A proline in an exposed loop marks the site on this target, the UPF0235 protein ENK50_12285 from Gammaproteobacteria. Its ring offers a small nonpolar surface, with backbone groups alongside for hydrogen bonding. The binder is a 124-residue nanobody.

Target sequence: MNGGGSAAWYRWEGDDLLLSLRVQPRASRDGFVAPHGDSYKIRITAPPVEGKANAHLLRFLARAFGVGRRDVTLTSGGNSRNKGVRIHAPRRLPIPVEHP

Starting nanobody: EVQLVESGGGVVQPGGSLRLSCAASGFTFSRYSMYWYRQAAGIERELIASIFADGDTYYVDSVKGRFTISRDNSENTMYLQMNSLRAEDTGLYYCAAPRPPSSSSSFGSGNFYWGQGTLVTVSS

The two are predicted to dock like this:
Amino acid sequence: MNGGGSAAWYRWEGDDLLLSLRVQPRASRDGFVAPHGDSYKIRITAPPVEGKANAHLLRFLARAFGVGRRDVTLTSGGNSRNKGVRIHAPRRLPIPVEHP
Amino acid sequence: EVQLVESGGGVVQPGGSLRLSCAASGFTFSRYSMYWYRQAAGIERELIASIFADGDTYYVDSVKGRFTISRDNSENTMYLQMNSLRAEDTGLYYCAAPRPPSSSSSFGSGNFYWGQGTLVTVSS
Repeated sequence: MNGGGSAAWYRWEGDDLLLSLRVQPRASRDGFVAPHGDSYKIRITAPPVEGKANAHLLRFLARAFGVGRRDVTLTSGGNSRNKGVRIHAPRRLPIPVEHP
Repeated sequence: EVQLVESGGGVVQPGGSLRLSCAASGFTFSRYSMYWYRQAAGIERELIASIFADGDTYYVDSVKGRFTISRDNSENTMYLQMNSLRAEDTGLYYCAAPRPPSSSSSFGSGNFYWGQGTLVTVSS
């Protein structure tokens, strides 16, 4: 029995993890929420100012996935709550993803 | 078939402790990370702790120092020891497991597995 349908919020390209994220800014704390539709929802404390929100998000992800900041890049959604992110060779998987 | 069964929930006073269990079957438990999520009334389900196959852990800030995730690979069971419980910890607690890889493709999308949840109520 499926847990609620298929959602393509992540994929692997070689050693890179690609995430489709829905970002809620101005939260009380950073955190991983849960999948919603084709995205994984994330809360961040940064205000909804593009430069601040994006920088904060990428730093949060780098820490959580155990990589350096230059290993996390925004691939889409610079001015959008719906963002694509690439994480090179993550050392930790804080959320449930299939691991090749 | 993969099954995840949570247990150990109950009613406890603020400051109290509970230990949750997640019994897993249908996959090679020791090879995969395991996860605890929590869903409070009126709030979306959220990740609270992860334990990796090598035993390393990740916690969200709101539970660090109060909750301890652990696993016993010989019993295919993950645990969550919850100390210093607060009213805000009330909710349904779910364990989750990643869906095992089906192939070596460049496409790895898919859902992960959930348990049915165990209810924790923290009230005075």

All structures and outcomes here come from computational predictions of the binding interface, not from measurements. Numbering runs sequentially along each chain and follows no antibody scheme.

That proline, target Pro94, is surrounded in the starting design by binder Tyr35, Leu47, Ser50, Phe52 and Tyr58. Two framework glutamates pair with the target's Arg29, Lys41 and Arg43, while Phe112 of CDR3 rests on target Trp9, Pro35 and Pro96. Each design makes one change to the running best, which at first is this starting nanobody.

## Design 1: F52M

The CDR2 change F52M in the binder is predicted to weaken binding to the target. Phe52 lies against target Arg92, Leu93 and Pro94, whereas the methionine variant cannot be placed reliably. In this setting, the rigid ring may steady the interface better than a flexible chain. The starting design remains the running best.

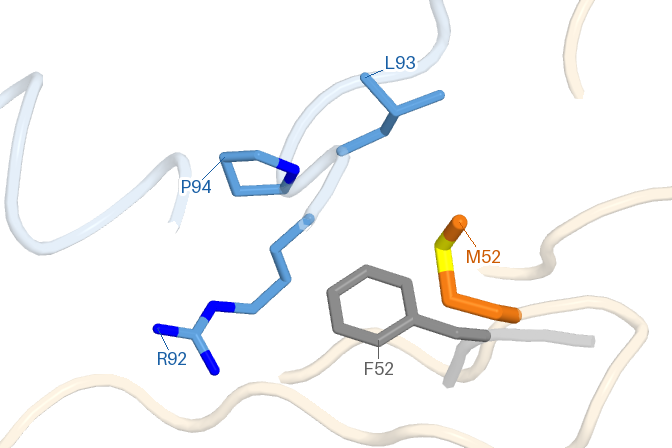
F52M beside target Arg92, Leu93 and Pro94, with the old side chain in gray, the new one in orange and the target's residues in blue. In every panel, a dashed line is a polar contact in that particular model; the text goes by what most predictions agree on, which may be fewer bonds.

## Design 2: G110Y

Here is the takeaway for G110Y, in CDR3: predicted binding deteriorates sharply. Gly110 only grazes target Ala7, Trp9 and Tyr10, and with tyrosine the binding mode becomes uncertain. There may be too little room for an aromatic ring, and the change is dropped.

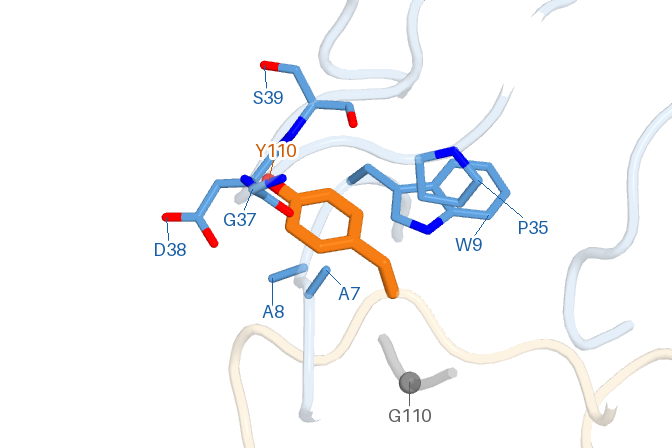
G110Y laid onto the earlier pose, near target Ala7, Trp9, Pro35 and Asp38.

## Design 3: G110I

The thing to know about G110I is that it greatly weakens the modelled interaction. Glycine's light contact with target Ala7, Trp9 and Tyr10 again gives way to an ill-defined complex. Isoleucine and tyrosine differ in shape, so their shared hydrophobic bulk is a plausible cause. Gly110 stays.

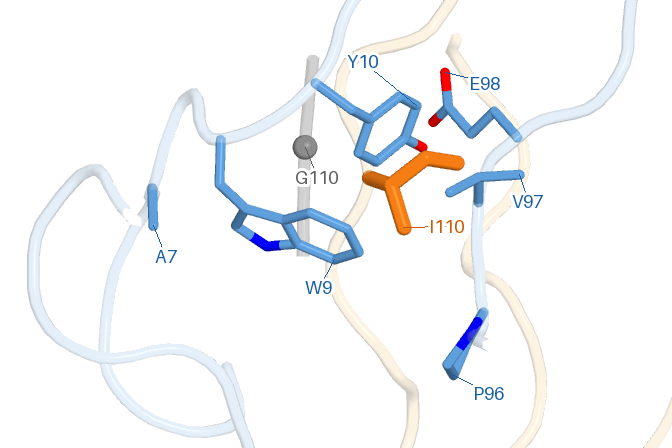
G110I superimposed on the earlier pose, with target Ala7, Trp9, Tyr10 and Pro96.

## Design 4: N111L

One step along CDR3, N111L is predicted to weaken binding severely. Asn111 merely brushes target Gly4, too faint a contact to explain why the leucine variant has no dependable placement. The polar amide may help shape the binder's own loop, and it is retained.

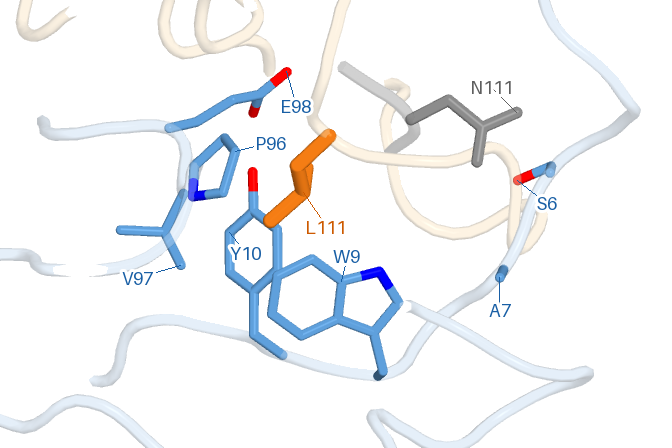
N111L laid onto the earlier pose, near target Ser6, Ala7, Trp9 and Pro96.

## Design 5: Y58N

For Y58N, in CDR2, computed binding falls steeply. Tyr58 covers a nonpolar patch formed by target Phe32, Ala64 and Pro94. Asparagine is probably too short and polar to do the same, and the variant finds no convincing fit. The running best keeps its tyrosine.

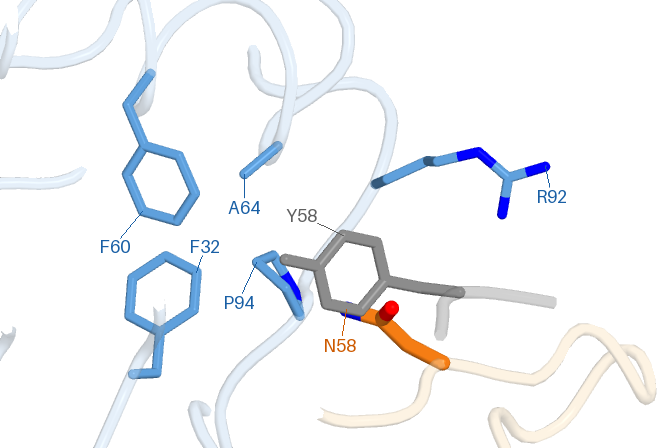
Y58N with target Phe32, Phe60, Ala64, Arg92 and Pro94.

## Design 6: S106I

What S106I does is greatly weaken the predicted interaction. Ser106 ends a run of serines in CDR3 and skims target Arg11 and Trp12; with isoleucine, the nanobody's position is in doubt. A branched nonpolar group may restrict a stretch that needs to bend. Serine is kept.

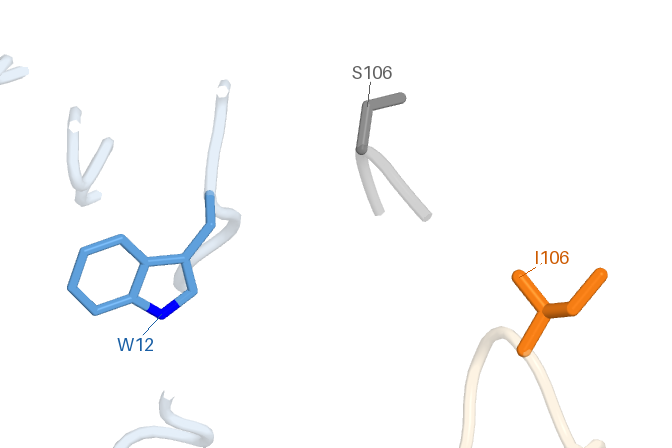
S106I overlaid on the earlier pose, beside target Trp12.

## Design 7: S109I

Also in CDR3, S109I is expected to weaken binding substantially. Ser109 has only a glancing contact with target Ala8, and the isoleucine variant yields no trustworthy arrangement. Lying between two glycines, this position may belong to a turn that suits a small polar residue. The change is set aside.

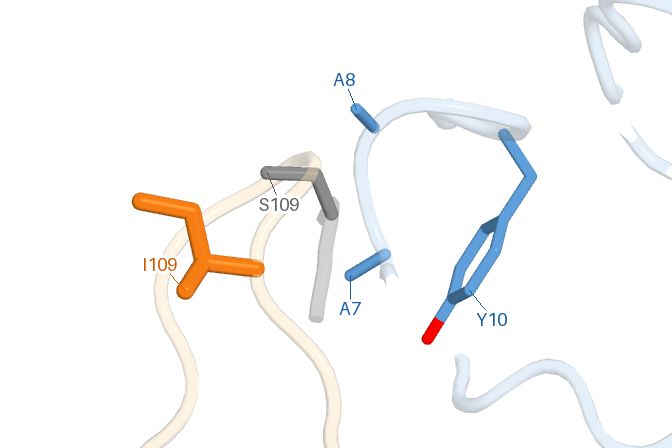
S109I near target Ala7, Ala8 and Tyr10.

## Design 8: P98K

The takeaway for P98K is that modelled binding deteriorates badly. Binder Pro98, at the base of CDR3, just reaches target Pro96, while lysine leaves the complex unresolved. Proline restrains the backbone, so replacing it could loosen the whole loop. The starting design is still the running best.

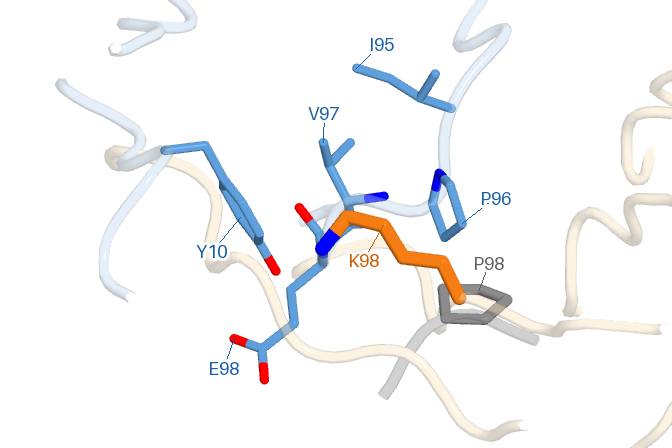
P98K laid onto the earlier pose, with target Tyr10 and Ile95 through Glu98.

## Design 9: S33N

The thing to know about S33N, in CDR1, is that it greatly strengthens the predicted interaction. Ser33 makes no consistent contact with the target, and the longer asparagine comes just within reach of target Leu93. So light a touch does not explain the size of the gain, though the amide might also organize neighboring binder residues. This design becomes the running best.

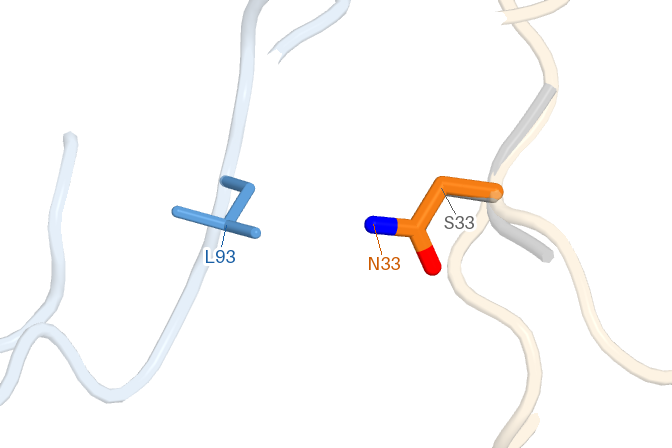
S33N beside target Leu93.

## Design 10: G110Y with Asn33

Made on the new running best, G110Y is predicted to weaken binding greatly. Gly110 now lies at the fringe of target Trp9 and Pro35, and tyrosine once more prevents a reliable fit. Asn33 evidently does not offset the cost of the ring, so glycine remains.

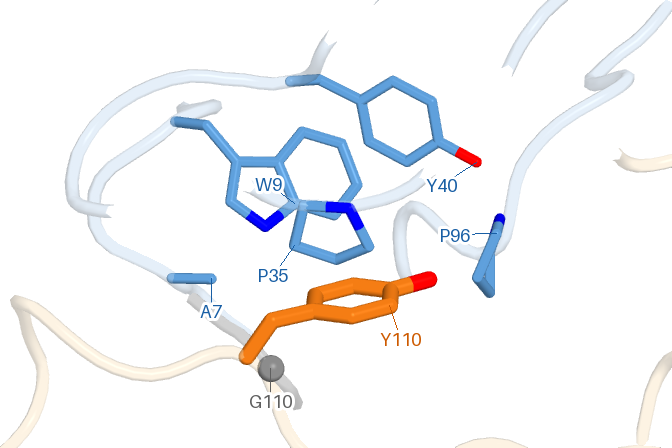
G110Y among target Ala7, Trp9, Pro35, Tyr40 and Pro96.

## Design 11: S103W

With S103W, in the middle of CDR3, computed binding deteriorates sharply. Ser103 has no lasting partner on the target and the tryptophan variant has no clear binding mode, so contacts do not explain the loss. The large indole may alter how the loop folds. The change is not carried forward.

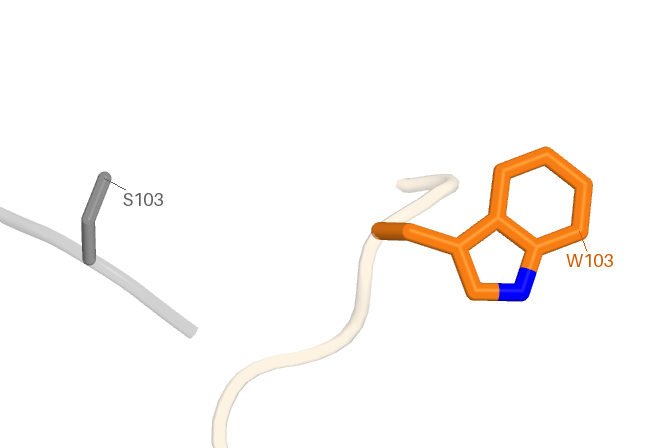
S103W laid onto the earlier pose, with no target residue close enough to be drawn.

## Design 12: P98E

The effect of P98E is a far weaker modelled interaction. In the running best, binder Pro98 sits snugly against target Pro96; with glutamate, the placement is unreliable. Since both a positive and a negative replacement fare badly, loss of the proline ring is a likelier cause than the sign of the charge. Proline stays.

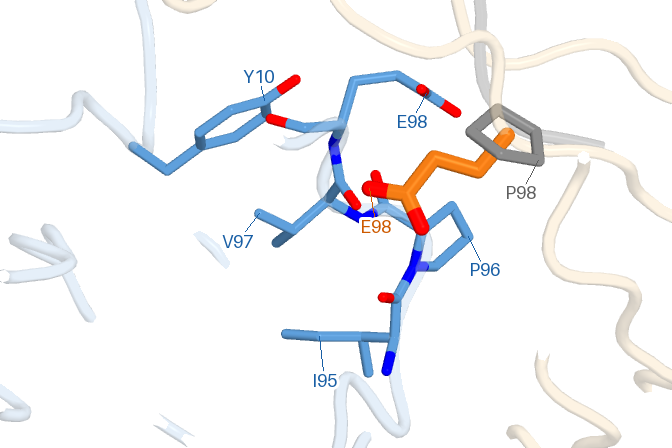
P98E superimposed on the earlier pose, near target Tyr10, Pro96 and Glu98.

## Design 13: R99N

Next along CDR3, R99N is predicted to weaken binding severely. Arg99 makes marginal contact with target Glu98, and the asparagine variant gives no well-defined complex. Opposite charges attract even without a close salt bridge, a benefit that the short, neutral amide would presumably forfeit. Arginine is retained.

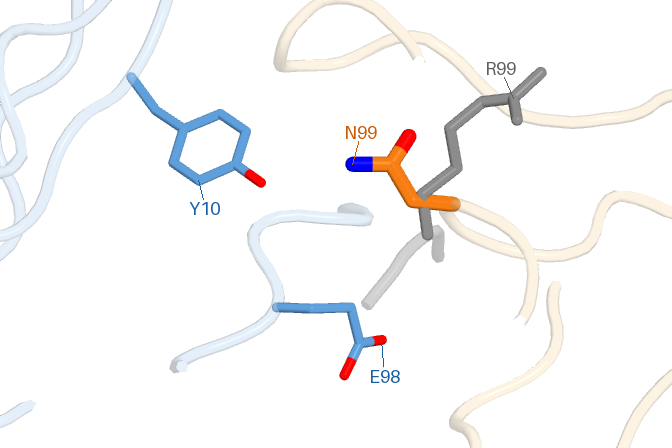
R99N with target Tyr10 and Glu98.

## Design 14: Y32R

Here is the takeaway for Y32R, in CDR1: expected binding drops steeply. Tyr32 grazes target Glu98, and although arginine could in principle pair with that carboxylate, the variant cannot be positioned with any certainty. The aromatic ring may matter more as a support for the binder's loops. Tyr32 stays.

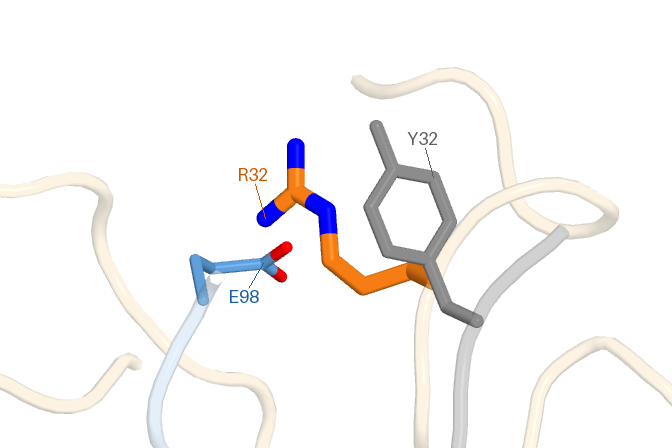
Y32R beside target Glu98.

## Design 15: F52M with Asn33

The thing to know about F52M on this background is that it strengthens the predicted interaction. Methionine keeps phenylalanine's contacts with target Arg92 and Leu93 and gives up the one with Pro94. Only Asn33 distinguishes this variant from Design 1, where the same change is unfavorable. Binder residues 33 and 52 both reach target Leu93, so a flexible chain may fit better beside asparagine. This design becomes the running best.

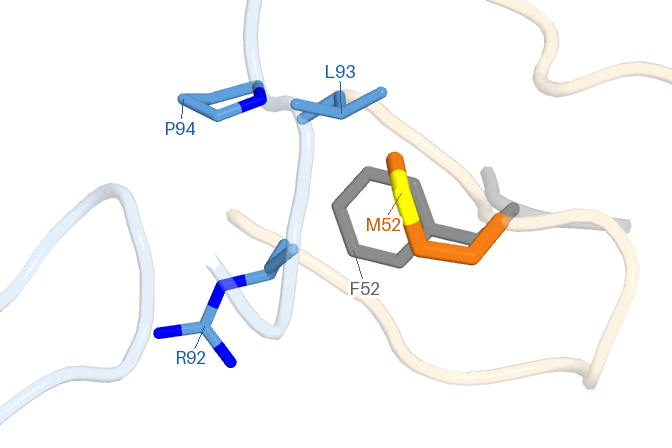
F52M against target Arg92, Leu93 and Pro94.

## Design 16: F112I

Near the end of CDR3, F112I is predicted to strengthen binding. Both side chains rest on target Pro35 and Pro96, so the gain comes without any new partner. The more compact isoleucine may simply nestle better against the two rings. It joins Asn33 and Met52 in the running best.

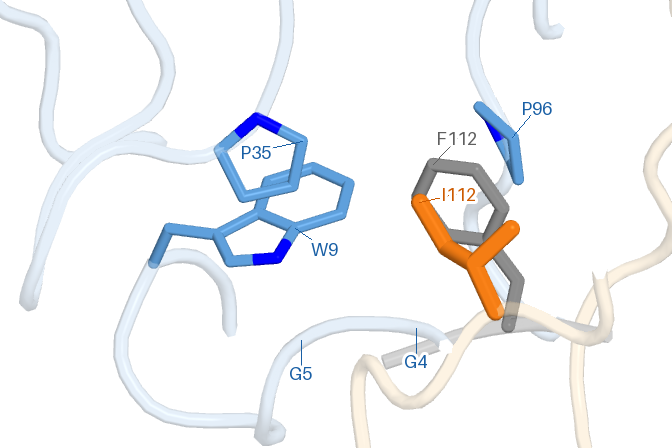
F112I with target Gly4, Gly5, Trp9, Pro35 and Pro96.

## Design 17: M52D

For M52D, modelled binding deteriorates sharply. Methionine lies along target Arg92 and Leu93, whereas aspartate holds no steady contact despite the nearby positive charge. Binder Ser50 also loses its hydrogen bond to the target's Pro94 backbone, and binder Asp56 its salt bridge to Arg92. A new contact between binder Leu47 and target Pro94 does not compensate. The position appears to need nonpolar surface, and methionine is kept.

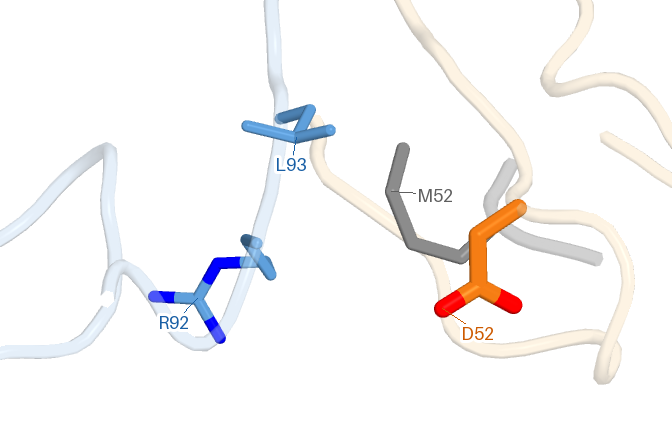
M52D beside target Arg92 and Leu93.

## Design 18: F107G

The point about F107G, in CDR3, is that it leaves the computed interaction about the same. Phe107 leans on target Arg11, a contact that glycine gives up. Elsewhere, binder Pro101 parts from target Glu98 while binder Asn111 settles against target Ala7, suggesting that the loop compensates by rearranging. The running best retains Phe107.

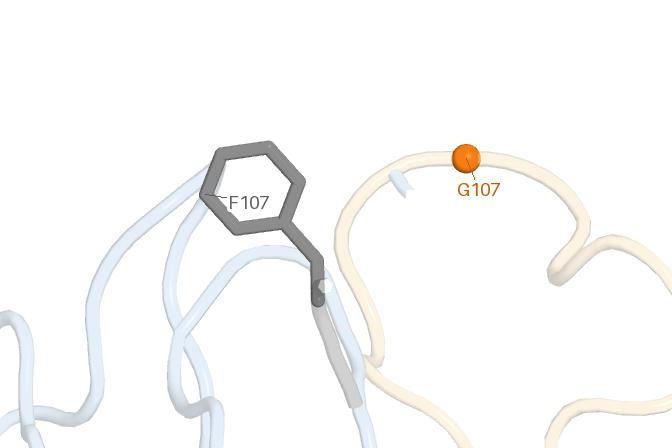
F107G with the old binder laid onto the new pose and no target residue near enough to be drawn.

## Design 19: G110D

The CDR3 change G110D is predicted to leave binding essentially as it is. Glycine brushes target Gly5, Ala7, Trp9 and Tyr10, while aspartate has no persistent target contact. A small charged group may turn toward solvent more readily than tyrosine or isoleucine, although those are tested on different backgrounds. The change is not adopted.

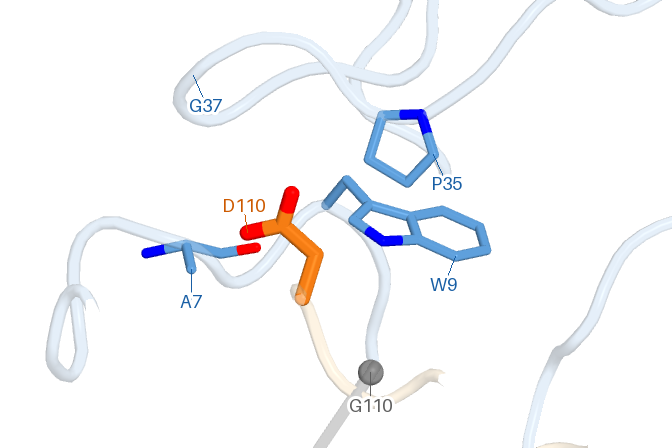
G110D with the old binder laid onto the new pose, near target Ala7, Trp9, Pro35 and Gly37.

## What the target wants from a binder

The best design overall is Design 16, which carries S33N, F52M and F112I. It is predicted to bind far better than the start, with a confidently modelled interface.

Final nanobody: EVQLVESGGGVVQPGGSLRLSCAASGFTFSRYNMYWYRQAAGIERELIASIMADGDTYYVDSVKGRFTISRDNSENTMYLQMNSLRAEDTGLYYCAAPRPPSSSSSFGSGNIYWGQGTLVTVSS

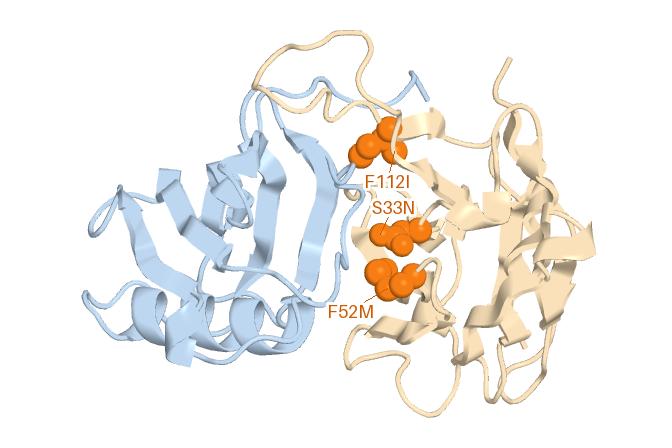
The whole final complex, with the target in pale blue, the binder in pale orange and the side chains that differ from the start as orange spheres.

The predictions favor a binder that covers the target loop around Pro94 and hydrogen bonds to its backbone. Binder Tyr35 bonds to target Leu93 and Ile95, Ser50 bonds to Pro94, and Tyr58 spreads its ring over the adjoining nonpolar patch. From the framework, Tyr37 hydrogen bonds to target Tyr40, and Leu47 pairs backbone to backbone with target Phe32. Acidic binder residues meet the target's basic ones: Glu44 with Lys41, Glu46 with Arg29 and Arg43, and Asp56 with Arg92. Of these binder positions only 58 is varied, so the other roles rest on the modelled structure alone.

Around this core, the predictions favor asparagine at binder position 33, methionine at 52 once that asparagine is present, and isoleucine at 112. They also favor keeping Tyr32, Pro98 and Arg99. They disfavor aspartate at 52, a short polar residue at 58, and bulky hydrophobic side chains at 103, 106, 109, 110 and 111. Glycine at 107 and aspartate at 110 are tolerated without gain. Where CDR3 only skirts this target, its small or polar residues are predicted to serve better than added hydrophobic bulk.